# A nanobody against a (2Fe-2S) ferredoxin domain-containing protein

Target, from an Armatimonadota bacterium: MVDVRVCVGSSCHLRGGAKTLKLLHTLINDAGVQGQVSLRADLCLASCLGAPNVLVDGEPFGGVTPDRAEDFFRERILPKVRNGVGAGDRLD

Starting nanobody (VHH): QLQLVESGGGLVQAGGSLRLSCTASGSAYQMGWFRQGPGKEREFVAVINWDGSKTYYVDSVKGRFTISRDNAKNTLYLQMNSLKSEDTAVYYCAAIDRYNYLDVYWGKGTRVTVSS

The site centres on target Leu43, a loop residue surrounded by binder Gln30, Phe34, Val47, Ala94 and Ile96. Next to it, the binder's CDR3 lies along the target strand from Leu39 to Asp42 and reaches a helix bearing Leu21 and His25. Numbering is sequential along each chain and follows no antibody scheme.

All structures and binding outcomes here are computed predictions, not measurements. Each variant is built on the best design so far, called the baseline, and compared with it.

## The Leu43 pocket and its surroundings

Val47Tyr/Ala94Ile enlarges two binder residues: Val47, which touches target Leu43 and Cys44, and Ala94, which meets Leu43 from the base of CDR3. For this variant, predicted affinity relative to the baseline falls. No reliable binding geometry emerges, so there are no new contacts to read. Crowding around Leu43 is plausible, but this pair alone cannot show which change is responsible.

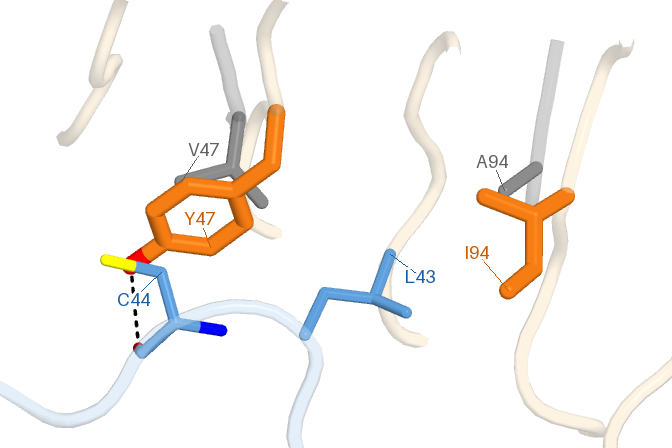
Val47Tyr/Ala94Ile beside target Leu43 and Cys44, with old side chains in gray, new ones in orange and target residues in blue. Each close-up shows one of several predicted models, with close polar atoms joined by dashes; the description keeps to bonds found in a majority of the models.

Gln30Leu/Leu102Asp alters both CDR1 and CDR3. Binder Gln30 hydrogen-bonds to target Asp42 and the Leu43 backbone, while binder Leu102 rests against target Leu21, His25, Leu39 and Arg40. The variant's affinity is estimated to be lower than the baseline's, and its placement is uncertain. Either change could be costly: leucine cannot make glutamine's side-chain hydrogen bonds, and aspartate brings charge to a largely nonpolar patch.

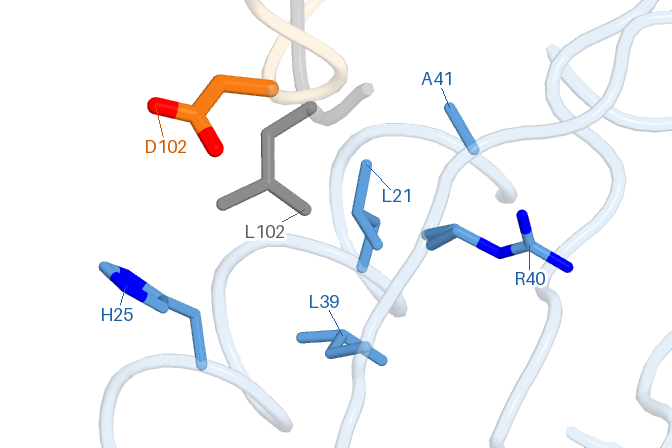
Leu102Asp overlaid on the baseline pose, near target Leu21, His25, Leu39 and Arg40.

Ile96Val trims a carbon from a CDR3 side chain that touches target Ala41, Asp42 and Leu43. Grafting it onto the baseline leaves the predicted grip about the same. Val96 reaches only Leu43, and binder Leu102 loses contact with target Arg40, suggesting that the lost contacts contribute little. The baseline keeps Ile96.

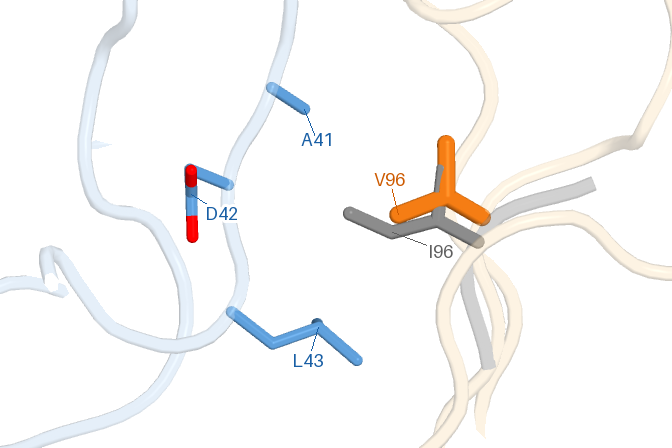
Ile96Val beside target Ala41, Asp42 and Leu43.

Gln30Tyr/Ala94Val replaces the binder's hydrogen-bonding partner for target Asp42 and Leu43 with an aromatic residue, and enlarges the alanine against Leu43. The modelled interaction suffers badly, and no dependable pose is found. Lost hydrogen bonds and an overfilled pocket are both possible causes.

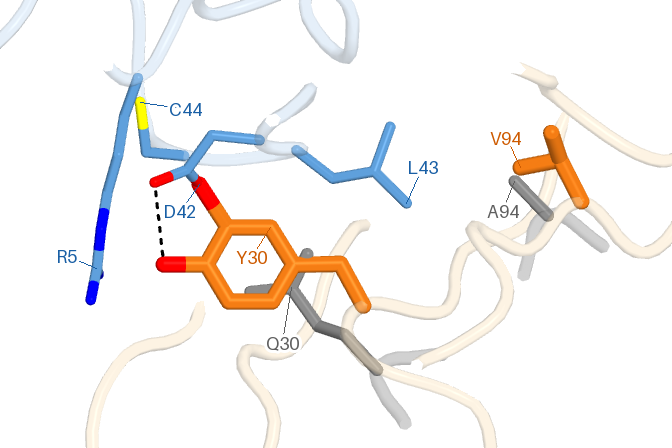
Gln30Tyr/Ala94Val with target Arg5, Asp42, Leu43 and Cys44.

Ile96Gln/Tyr101Gly changes two CDR3 residues. Ile96 lies over target Ala41 to Leu43, and Tyr101 leans on target Arg40 while its backbone hydrogen-bonds to that of Ala41. In the prediction, the pair lowers affinity sharply, and the binder cannot be placed with confidence. Glutamine may be too polar beside Leu43, and glycine may make the paired backbone too flexible, but the effects cannot be separated.

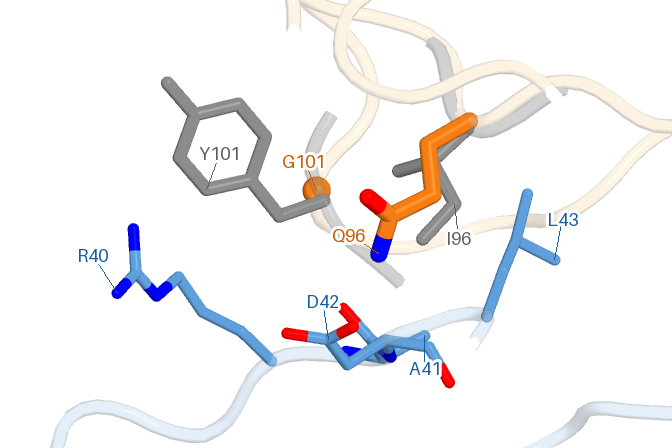
Ile96Gln/Tyr101Gly overlaid on the baseline pose, along target Arg40 to Leu43.

Val47Tyr now comes alone, at the binder position touching target Leu43 and Cys44. The computed binding verdict is steady, and Val47 stays. Tyr47 keeps Cys44 but gives up Leu43; elsewhere, binder Gln30 settles against target Asp42 and binder Leu102 leaves Arg40. Since tyrosine is tolerated here, Ala94Ile becomes the likelier source of the loss in Val47Tyr/Ala94Ile.

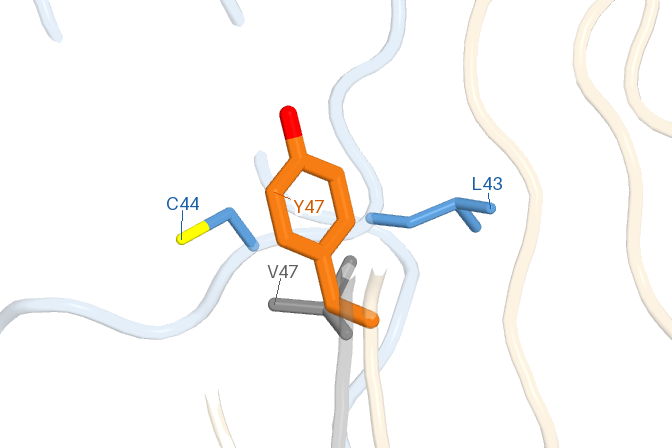
Val47Tyr beside target Leu43 and Cys44.

## The Leu39 to Asp42 strand and its neighbours

Tyr101Asp puts an acid where the binder's tyrosine lies against target Arg40 and pairs with the Ala41 backbone. Predicted affinity stays level. Asp101 keeps both contacts and adds a salt bridge to Arg40. Binder Val104 gains target Leu43, while binder Ile96 and Leu102 lose Asp42 and Arg40, respectively. The bridge may only repay the cost of stripping water from the charges. The change is not kept.

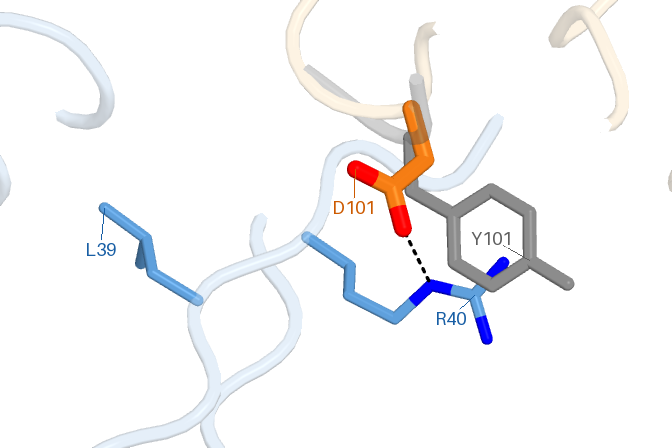
Tyr101Asp with target Leu39 and Arg40.

Tyr101Ala cuts the same binder side chain, beside target Arg40, down to a methyl group. This variant's affinity is estimated to be close to the baseline's. Ala101 still touches Arg40 and bonds to the Ala41 backbone, though binder Val47 loses target Cys44 and binder Leu102 loses Arg40. The ring appears dispensable, perhaps because the main chain does much of the work here. The baseline retains Tyr101.

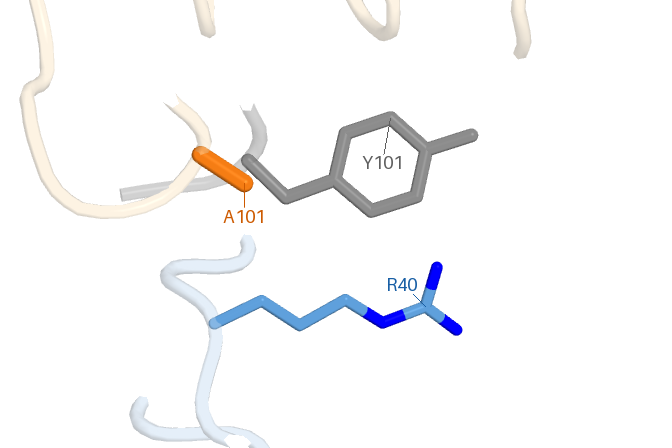
Tyr101Ala beside target Arg40.

Gln30His offers a different polar group in place of the binder amide that bonds to target Asp42 and the Leu43 backbone. The change loosens the modelled grip and leaves the pose unresolved. Histidine can form hydrogen bonds, but its rigid ring probably cannot match glutamine's reach and geometry. This single change shows that position 30 is sensitive in its own right.

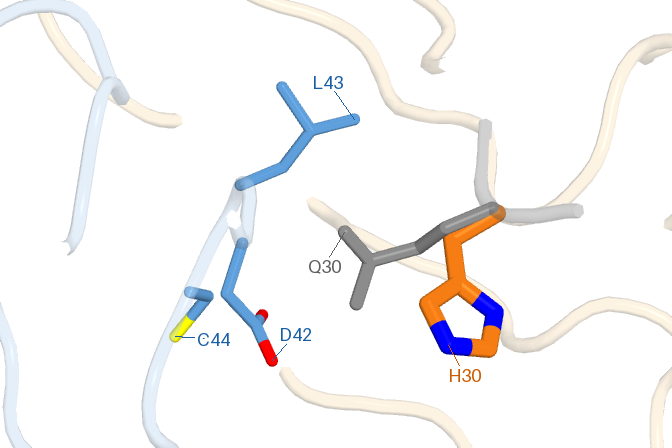
Gln30His overlaid on the baseline pose, near target Asp42, Leu43 and Cys44.

Val104Glu places a charge near the end of CDR3, where the binder's valine touches target Val8. The predicted interaction suffers, with no trustworthy arrangement of the two chains. A likely reason is that a carboxylate gives up water against this nonpolar surface and gets little in return.

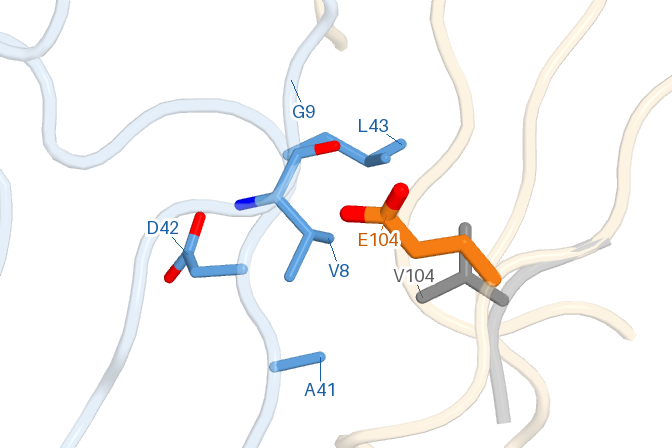
Val104Glu overlaid on the baseline pose, near target Val8, Gly9, Asp42 and Leu43.

Ala94Ile/Tyr101Asp combines changes at the binder's contacts with target Leu43 and with Arg40 and Ala41. Together they lower computed affinity, and the binding mode is unclear. Tyr101Asp alone is neutral on this baseline, so suspicion again falls on Ala94Ile. Every variant that enlarges Ala94 fares worse, which suggests little spare room beside Leu43, although each also carries another change.

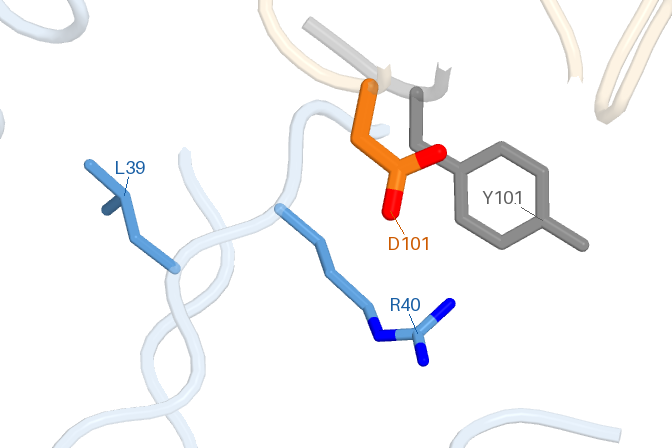
The Tyr101Asp change of this pair, with target Leu39 and Arg40.

Tyr29Asp alters a binder CDR1 residue that has no consistent contact with the target. The predicted binding verdict is improved. Asp29 forms a salt bridge with target Arg40, and the gain probably comes from adding a charge pair at a position with no contact to sacrifice. This variant becomes the baseline.

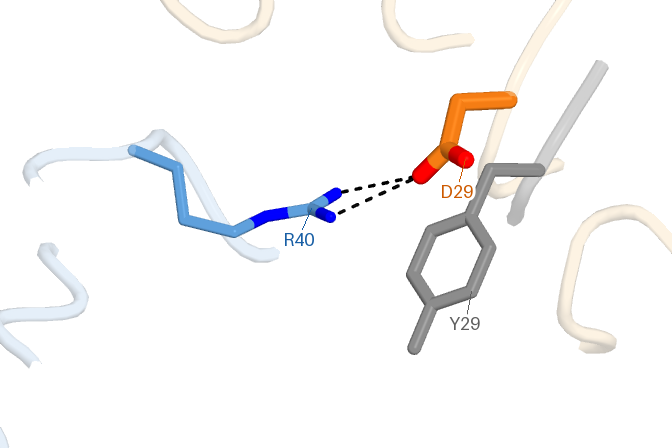
Tyr29Asp beside target Arg40.

Tyr101Asp returns, now alongside Asp29, again replacing the binder ring that rests on target Arg40. Relative to the new baseline, predicted affinity falls. Asp101 bridges to Arg40 and keeps the backbone bond to Ala41, but no longer packs against the arginine. Binder Asp103 also gains a salt bridge to target Lys22. Because the same change is neutral without Asp29, the two acids may repel each other or compete for Arg40. The change is dropped.

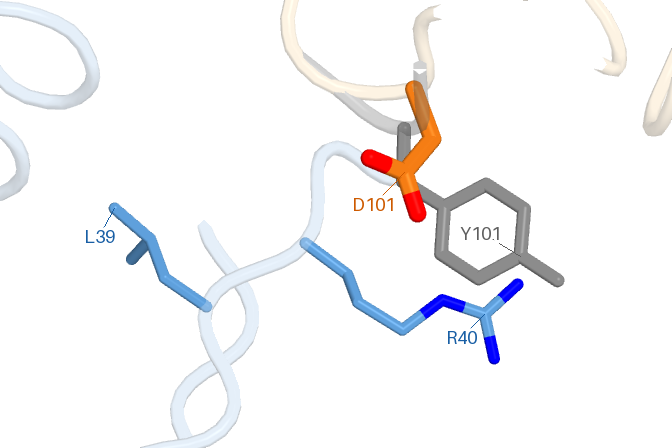
Tyr101Asp with target Leu39 and Arg40.

## Val8 and the helix face

Val104Phe puts a larger nonpolar side chain at the binder's contact with target Val8. The variant's affinity is estimated to be higher than the baseline's. Phe104 keeps Val8 and extends to Ala18 in the target helix, while binder Ile96 loses target Asp42. The ring seems to fill hydrophobic space that valine leaves open, a reading that also fits the loss with glutamate. Phe104 joins Asp29 in the baseline.

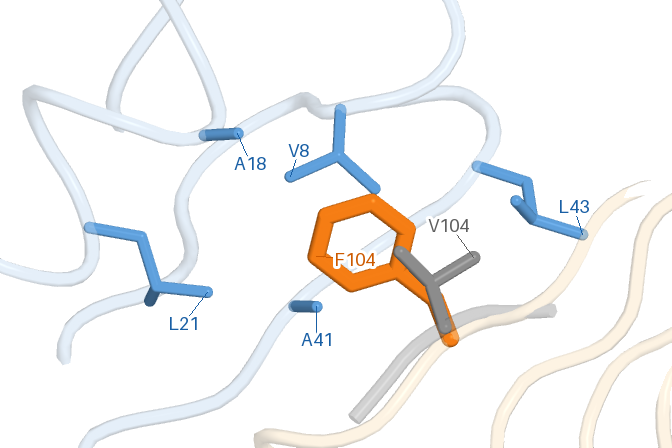
Val104Phe among target Val8, Ala18, Leu21, Ala41 and Leu43.

Leu102Trp enlarges a nearby binder residue, which in this baseline touches target Leu21, His25 and Leu39. Grafting it on weakens the predicted hold. Trp102 retains only Leu21, so the broad, rigid indole probably fits poorly between helix and strand where leucine spans both. Leu102 stays.

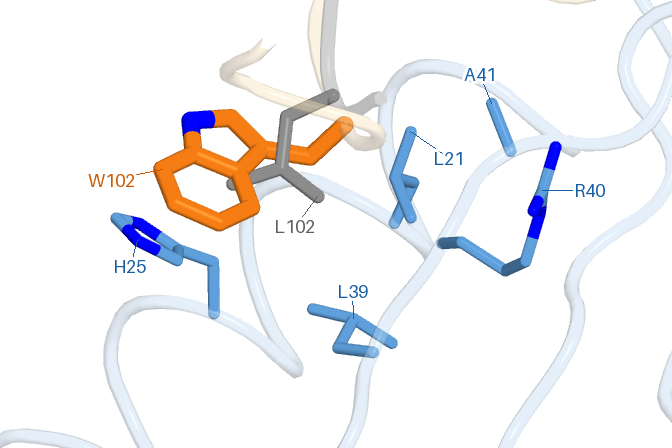
Leu102Trp with target Leu21, His25, Leu39, Arg40 and Ala41.

## From Arg40 to Leu43

Trp50Tyr/Tyr101Leu changes a CDR2 residue with no persistent target contact, together with the CDR3 residue against target Arg40 and Ala41. The modelled interaction benefits. Tyr50 likewise makes no lasting contact, Leu101 preserves the Arg40 packing and Ala41 backbone bond, and binder Leu102 regains Arg40. Leucine may let the loop sit more snugly on the strand, but the contacts explain little and neither change is tested alone. Both enter the baseline.

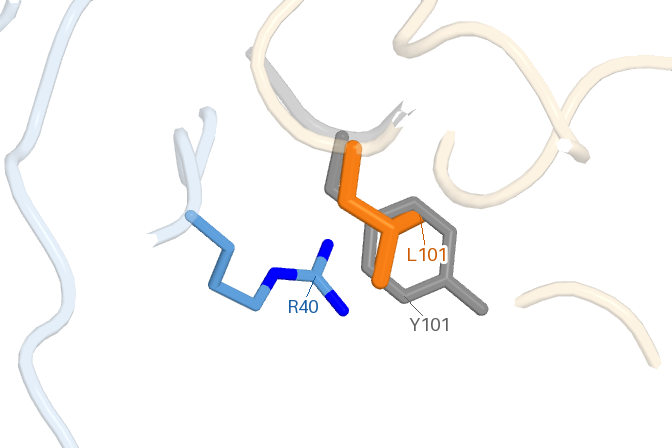
The Tyr101Leu change of this pair, beside target Arg40.

Gln30Ile/Met31Val puts beta-branched residues at adjacent binder positions. Gln30 hydrogen-bonds to target Asp42 and Leu43, whereas Met31 only grazes Leu43. The pair greatly lowers expected affinity and yields no credible pose, so the baseline stands. Losing the amide fits the other results at position 30, though Val31 could also disturb the binder's own packing.

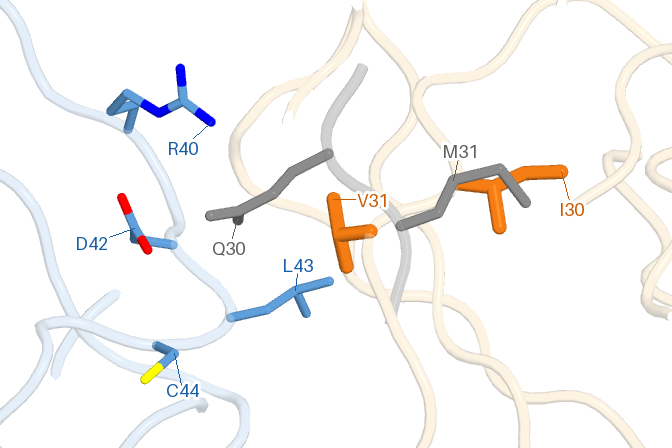
Gln30Ile/Met31Val overlaid on the baseline pose, near target Arg40, Asp42, Leu43 and Cys44.

## The whole interface

The best design carries Tyr29Asp/Trp50Tyr/Tyr101Leu/Val104Phe. It is predicted to bind far better than the starting nanobody, with moderate confidence in the modelled interface.

Final sequence: QLQLVESGGGLVQAGGSLRLSCTASGSADQMGWFRQGPGKEREFVAVINYDGSKTYYVDSVKGRFTISRDNAKNTLYLQMNSLKSEDTAVYYCAAIDRYNLLDFYWGKGTRVTVSS

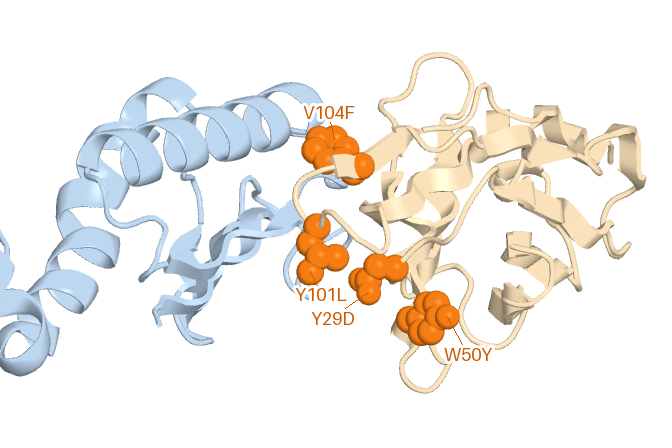
The final complex, with the target in pale blue, the binder in pale orange and side chains that differ from the start as orange spheres.

The predictions favor a binder that encloses target Leu43 and pairs with the preceding strand. In the binder, that means glutamine at 30 for its hydrogen bonds, a small alanine at 94 and an aliphatic residue at 96, while 47 accepts valine or tyrosine. Position 101 supplies a backbone bond to target Ala41 and tolerates several side chains, with leucine in the best design. Target Arg40 is best served by a single acid, at binder position 29. Toward the target helix, the predictions prefer leucine at 102 and phenylalanine at 104.

They argue against replacing binder Gln30, placing an acid at 104 or tryptophan at 102, and adding Asp101 once Asp29 is present. On the weaker evidence of paired changes, they also discourage bulk at 94, glutamine at 96, glycine at 101 and aspartate at 102.